# Nanobody mutations against a bacterial killer suppression protein

The nanobody covered a largely helical patch of a bacterial killer suppression protein, together with part of a strand and some neighbouring loop residues. This surface mixed hydrophobic side chains with acidic and basic ones.

Target sequence: MDIIFKTKKFQKLCNSEVELIKKFGKTCARKIRARLDDLQAAETLEALRTLPGRCHGLKGDRKNQLSLDVEQPLRLIFEPSNLDIKRKNDGGLDWSSVNEIRVIGVEDTHD

Starting nanobody: QVQLAESGGGLVQPGGSLRLSCSASGGDFTRYIMGWYRQAPGKQRELVASIYAGSSHRTNYADSVKGRFTISRDNVEKRVYLEMNNLKPEDTAVYYCNAKKFFGEYWGQGTQVTVSS

Co-folded model of the target and the binder:
């Protein structure tokens, strides 16, 4: 998928393995980079259902955001950035329609 | 680490056809965007075509090759192909197989394609 970043700060951080390890530790940095690799190579968000990281949608005020596991309790947070995001008949996000994402950051979502 | 090996290059007349093949070993082939790049003497390496691993195999082509070239992949055999039709002298270059992730890019050694009368 096409990947853009919400912030230049987090984009620069991800592009420096040394700085990413400094901030999150070796294990978390490796998982962040592995998740970004999978996101890039996936044709659509649907491909993430069968990949590591238990990709799932968030709830409540964050219903349009998604989570990928990194090192517990941390999650990589992202959202669809397509201009024309499609919903299924039940109102759920149509993952096969998502081919562009915005990476938000790494956080503890308590989910 | 993925390792890539190209084959199928050669000398062909204008209007001819050629099929390039790339074999991949190591790594998880289905986790890469696969592609073909080319470099003519004195020019920069340019994208020719790319293809996703997903079920629809989304493809991208350079404008100069649209309608003449077709990229495909075989995820079982771990191979990528470039079918080149209606070849022109300006298609003369070294063609490179490419495998790409967000934090990794891997190249084959290249195969020469020469289009000459």
């Amino acid at each position: 998928m096409d990947i853009i970043f919400k912030t230049k700060k987090f984009q620069k951080l991800c592009n420096s393995e040394v700085e990413l390890i400094k901030k999150f530790g070796k294990t978390c940095a490796r998982k962040i980079r592995a998740r970004l690799d999978d996101l890039q190579a996936a044709e659509t968000l649907e491909a993430l259902r069968t990949l590591p990281g238990r990709c799932h949608g968030l709830k409540g005020d964050r219903k349009n955001q998604l989570s990928l596991d990194v090192e517990q309790p941390l999650r990589l947070i992202f959202e669809p950035s397509n201009l024309d995001i499609k919903r299924k008949n039940d109102g759920g996000l149509d993952w096969s329609s998502v081919n562009e994402i915005r990476v938000i950051g790494v956080e503890d979502t308590h989910d | 680490q993925v390792q890539l090996a190209e084959s199928g290059g050669g000398l062909v007349q204008p209007g001819g056809s050629l099929r390039l093949s790339c074999s991949a070993s190591g790594g998880d082939f289905t986790r890469y965007i696969m592609g073909w790049y080319r470099q003519a003497p004195g020019k920069q390496r340019e994208l020719v075509a790319s293809i996703y691993a997903g079920s629809s195999h989304r493809t991208n082509y350079a404008d100069s090759v649209k309608g003449r070239f077709t990229i495909s992949r075989d995820n079982v055999e771990k191979r990528v192909y470039l079918e080149m039709n209606n070849l022109k002298p300006e298609d003369t270059a070294v063609y490179y197989c490419n495998a790409k992730k967000f934090f990794g890019e891997y190249w084959g050694q290249g195969t020469q394609v020469t289009v000459s009368s």

All structures and binding effects described here were computed, and none was measured. Residues are numbered sequentially along each chain, without an antibody numbering scheme.

At the start, the binder's CDR3 loop set F102 and F103 against the target around L36 and D37. CDR2 ran alongside target residues A41 to E43, while R31 in CDR1 formed a salt bridge with the target's D38. Each variant was made from the incumbent, the best design so far, and compared with it.

## 1. F102→V

The model judged F102→V, in CDR3, much less likely to bind. The phenylalanine had rested against target residues I3, F5, L36, D37 and Q40, with a backbone hydrogen bond to D37. The variant could not be placed reliably, so its contacts were unknown. Valine, short and branched close to the backbone, probably could not span this mostly hydrophobic patch.

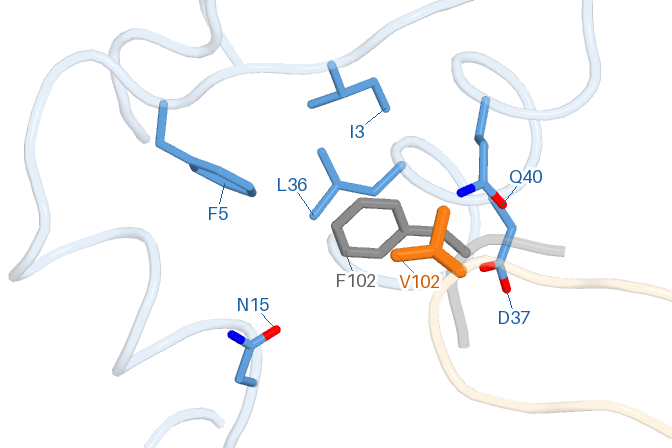
F102→V near target I3, F5, L36, D37 and Q40, with the old side chain gray, the new one orange and target residues blue. Only one of the repeated predictions is pictured each time, with dashes for its possible hydrogen bonds; some don't hold up in repeat predictions, and the text doesn't count them.

## 2. R58→D

With R58→D in CDR2, the nanobody was far less likely to bind, by the model. Arginine had lain against the target's E43 and shared a backbone hydrogen bond with it. No dependable pose emerged for the variant. Replacing a long, positive side chain with a short, negative one beside a glutamate may have introduced repulsion.

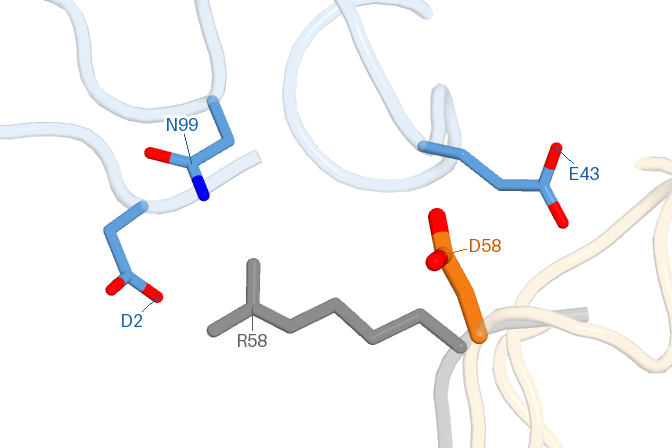
R58→D with target D2, E43 and N99.

## 3. G54→N

G54→N, also in CDR2, sharply lowered the modelled likelihood of binding. The glycine had only grazed the target's E43, and the variant's position was uncertain, so contacts offered little explanation. Glycine permits tight turns and takes up almost no room, and the loop may have needed either property.

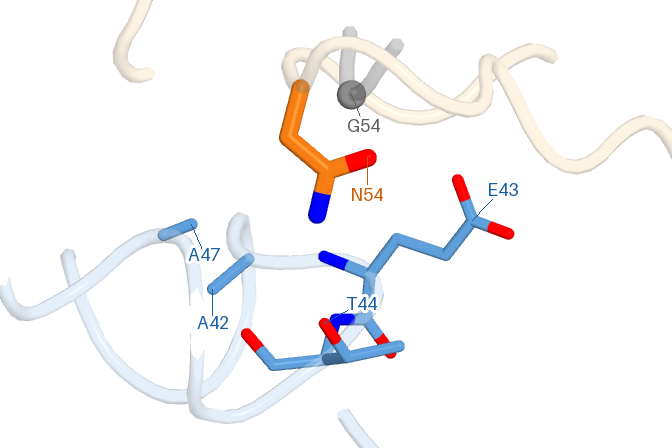
G54→N with target A42, E43, T44 and A47.

## 4. F103→P

F103→P in CDR3 left the design much less likely to bind in the model. Phenylalanine had nestled against target C14, R33, L36 and D37, with a backbone hydrogen bond to D37. The variant had no trustworthy placement. Proline removes the aromatic ring, restricts the backbone and lacks an amide hydrogen, any of which could have disrupted this fit.

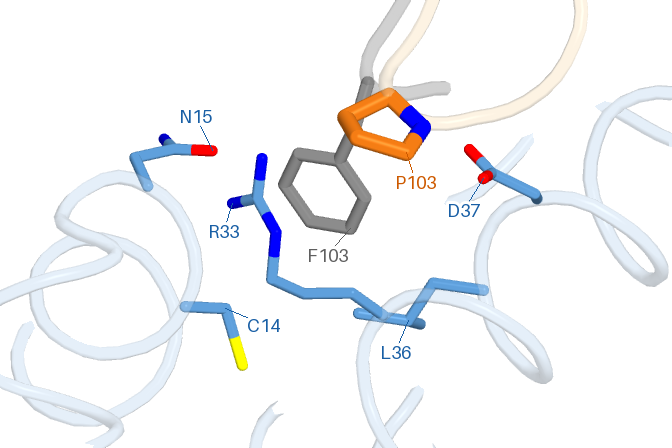
F103→P laid onto the earlier design's pose, with target C14, R33, L36 and D37.

## 5. Y32→Q

By the model, Y32→Q in CDR1 made binding less likely. Both side chains merely brushed the target's A41, and the differences lay elsewhere. Binder R31 gained contact with target L51 and P52, and binder A53 gained a backbone hydrogen bond to A41. However, binder Y52 lost A41, and F103 lost both its packing and its hydrogen bond with target D37. The tyrosine may have helped position the loops indirectly.

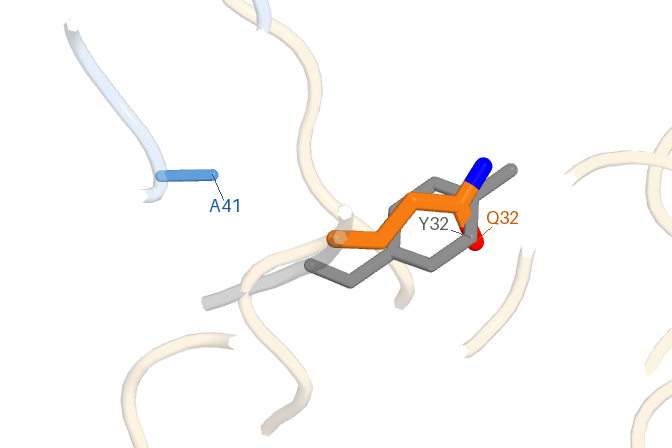
Y32→Q with target A41.

## 6. F102→M

F102→M was more likely to bind, by the model, and became the incumbent. Methionine kept the phenylalanine's contacts with target I3, F5, L36, D37 and Q40, and added a backbone hydrogen bond to Q40 alongside the one to D37.

CDR2 also adjusted: binder A53 now touched target A41 and bonded to its backbone, S56 leaned on target E43, and Y52 lost A41. A flexible, unbranched side chain plausibly supplied the reach that valine lacked while letting the loops settle more comfortably.

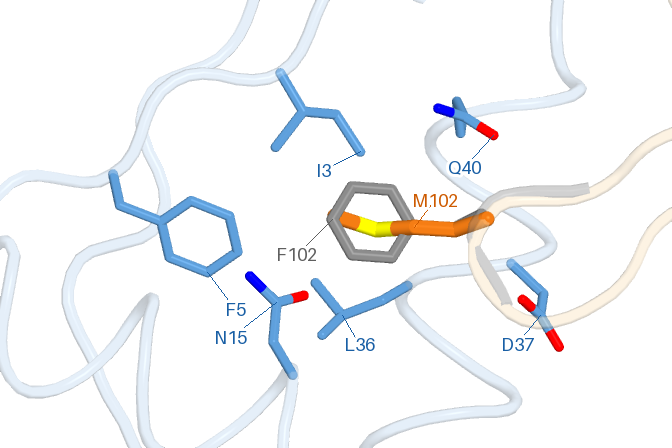
F102→M with target I3, F5, L36, D37 and Q40.

## 7. Y52→K

The predicted chance of binding fell steeply with Y52→K in CDR2. Tyrosine had pressed against the target's E43, whereas lysine only skimmed Q40 and A41. Binder I33 also lost its contact with target A41. Despite its positive charge, lysine formed no salt bridge with E43, which suggested that the ring's shape mattered more here than an opposite charge.

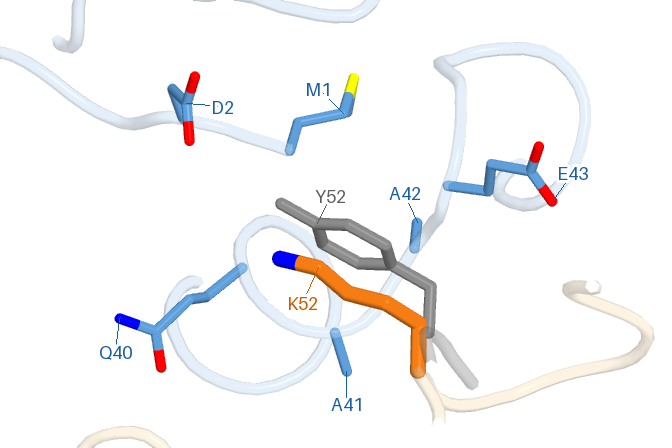
Y52→K with target Q40, A41, A42 and E43.

## 8. R58→Y

R58→Y gave a design that the model found less likely to bind. Tyrosine stayed against the target's E43 and made a backbone hydrogen bond that the incumbent lacked at this position. Binder S56 traded its packing with E43 for a backbone hydrogen bond as well. These extra bonds did not bring an improvement, perhaps because arginine's positive charge suited the acidic surroundings better.

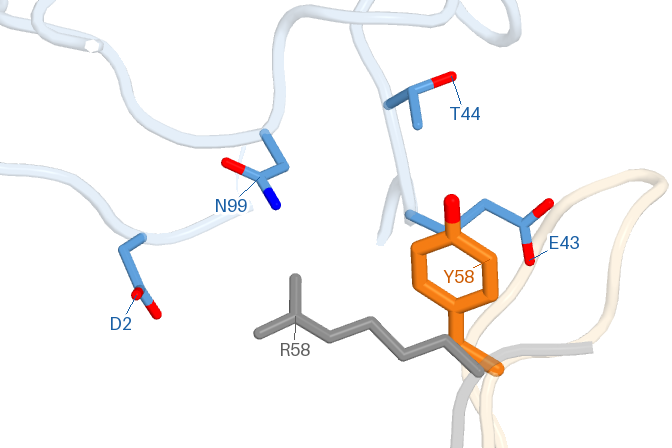
R58→Y with target D2, E43, T44 and N99.

## 9. Y52→H

Carrying Y52→H, the nanobody was much less likely to bind, according to the model. Histidine lay against the target's E43 just as tyrosine had, so the contacts did not account for the drop. Its smaller, more polar ring may have been a poor substitute for tyrosine's broad face and hydroxyl.

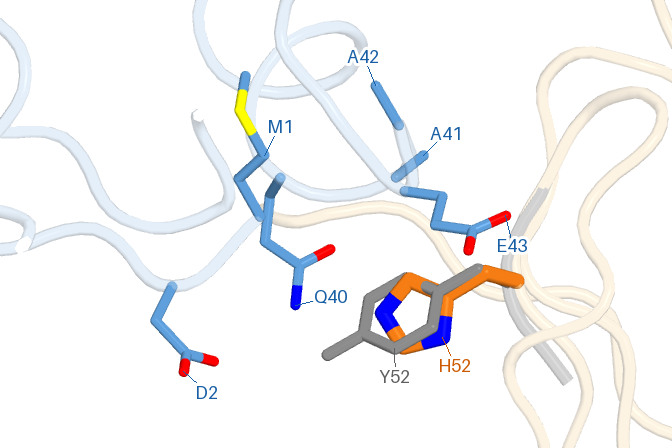
Y52→H with target Q40, A41, A42 and E43.

## 10. R58→I

The model rated R58→I far less likely to bind. Isoleucine still touched the target's E43, although binder S56 lost its packing there. All three replacements of R58 removed the positive charge, and the two shorter ones fared worst. Both length and charge therefore seemed useful beside this glutamate.

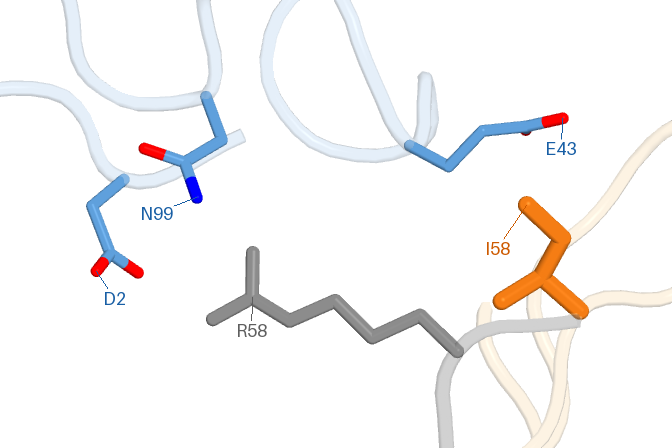
R58→I with target D2, E43 and N99.

## 11. F103→Y

F103→Y made binding much less likely in the model. The mutation added only a hydroxyl to the ring that had sat among target C14, R33, L36 and D37, yet the variant could not be positioned with confidence. Together with the proline result, this suggested a snug site that needed the ring but had no room or partner for a polar tip.

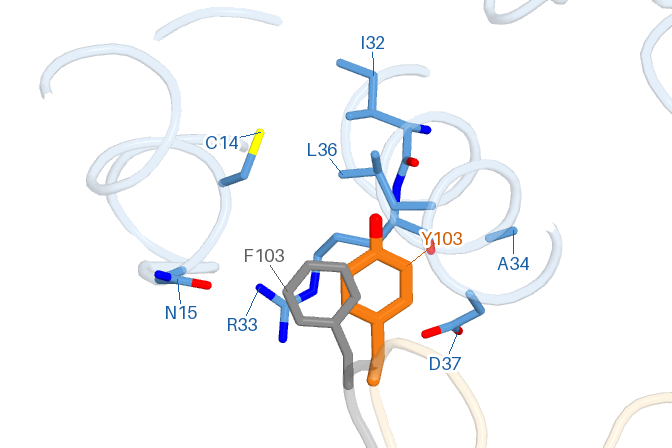
F103→Y laid onto the earlier design's pose, with target C14, I32, R33, L36 and D37.

## 12. A53→V

A53→V in CDR2 raised the modelled likelihood of binding, and the incumbent now carried F102→M + A53→V. Valine kept alanine's packing and backbone-to-backbone hydrogen bond with target A41, and added another such bond with E43.

Binder S55 gained a backbone hydrogen bond to E43, while S56 lost its packing there. Binder R31 reached target L51 but also came near the like-charged R35. Valine favours an extended backbone, which may have helped align CDR2 with the target's main chain.

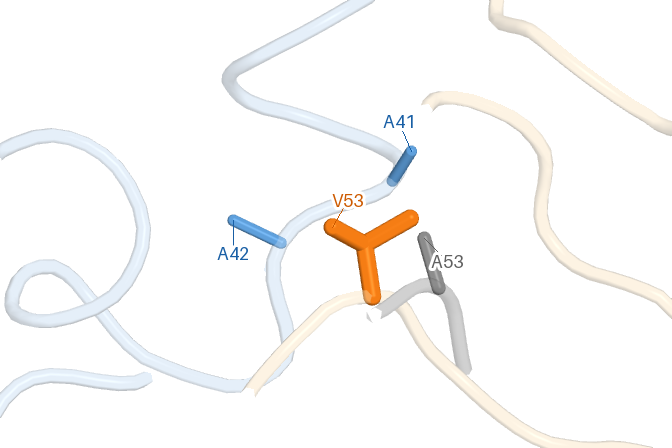
A53→V with target A41 and A42.

## 13. V53→H

After V53→H, the design was less likely to bind, by the model. Histidine preserved both backbone hydrogen bonds, to target A41 and E43, but lost valine's packing against A41. Binder R31 also lost contact with target P52. Backbone pairing alone was apparently insufficient, and a compact hydrophobic side chain seemed to fit better than a larger, polar ring.

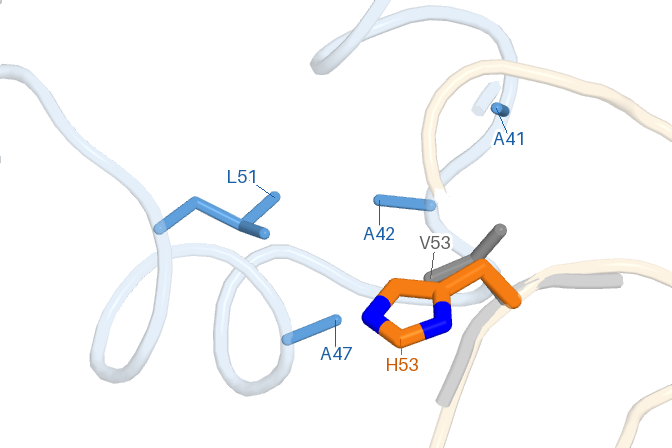
V53→H with target A41, A42, A47 and L51.

## 14. Y52→L

Binding became far less likely in the model with Y52→L. Leucine kept tyrosine's contact with the target's E43, leaving the loss unexplained by contacts. A positive chain, a smaller ring and an aliphatic side chain had now all fallen well short, pointing to a need for tyrosine's particular size and chemistry.

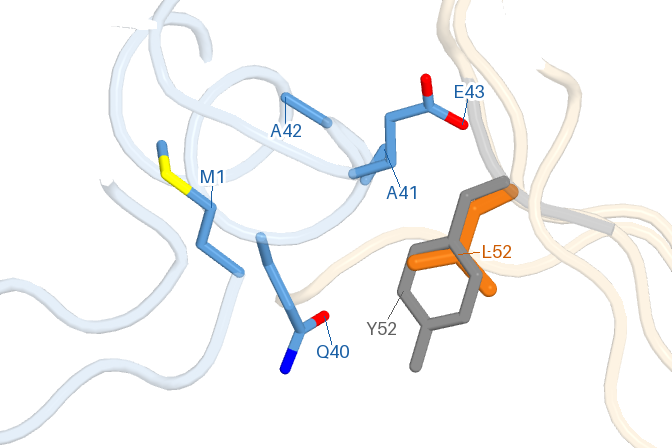
Y52→L with target Q40, A41, A42 and E43.

## 15. I33→V

I33→V in CDR1 left the design about as likely to bind, by the model, and was not carried forward. Both side chains rested on the target's A41. Binder M102 exchanged contact with target I3 for F5 and lost its backbone hydrogen bond to Q40. Isoleucine's extra carbon appeared to matter little overall.

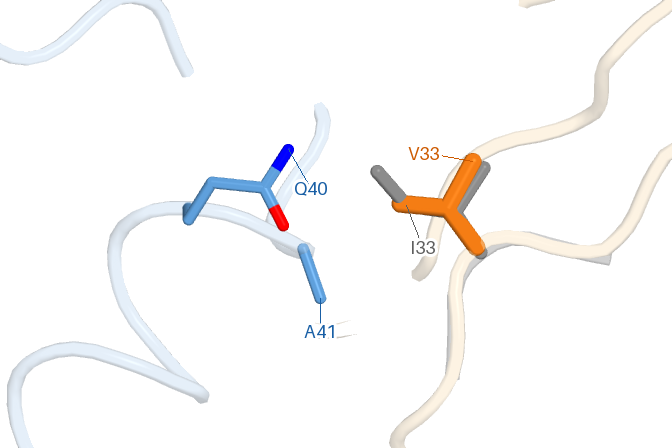
I33→V with target Q40 and A41.

## 16. M102→I

The model found M102→I less likely to bind. Isoleucine kept contact with target L36 and Q40 and the backbone hydrogen bond to D37, but lost methionine's contact with I3 and the bond to Q40. Binder I33 gained contact with Q40. Like valine, isoleucine branches next to the backbone, and it probably lacked the reach of methionine or phenylalanine.

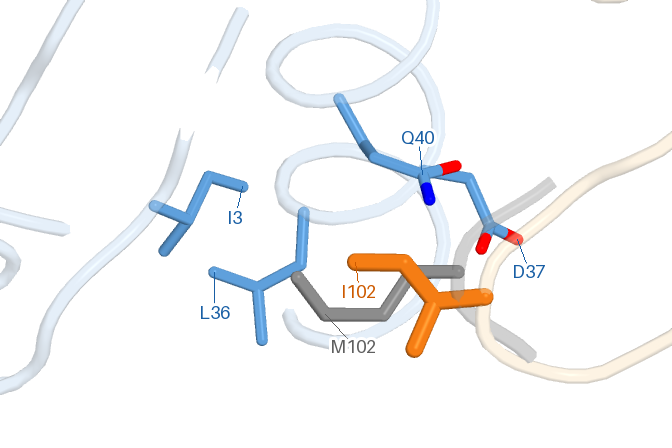
M102→I with target I3, L36, D37 and Q40.

## What this target wants from a binder

The best design carried F102→M + A53→V. By the model, it was much more likely to bind than the starting nanobody, and its interface was predicted with confidence.

Final nanobody: QVQLAESGGGLVQPGGSLRLSCSASGGDFTRYIMGWYRQAPGKQRELVASIYVGSSHRTNYADSVKGRFTISRDNVEKRVYLEMNNLKPEDTAVYYCNAKKMFGEYWGQGTQVTVSS

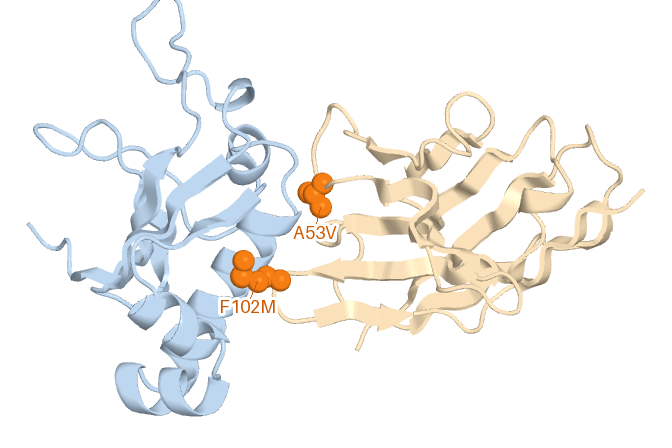
The whole final complex, with the target pale blue, the binder pale orange and the side chains changed by F102→M + A53→V as orange spheres.

In CDR3, the predictions favoured two hydrophobic anchors, each with a backbone hydrogen bond to target D37. Binder position 102 did best with a long, flexible methionine reaching target I3, L36 and Q40, and worse with valine or isoleucine. Position 103 favoured phenylalanine against target C14, R33 and L36, tolerating neither proline nor an added hydroxyl.

In CDR2, the predictions favoured backbone pairing with target A41 and E43, with a compact hydrophobic valine at binder position 53. They also favoured keeping tyrosine at 52, glycine at 54 and a long, positive arginine at 58, where short or acidic replacements cost the most.

In CDR1, isoleucine or valine served at binder position 33, and tyrosine was preferred to glutamine at 32 despite its marginal contact. Binder R31 kept its salt bridge to target D38, though it was never varied. Overall, the predictions favoured side chains that fitted closely while supporting backbone hydrogen bonds, and merely retaining a contact was often not enough.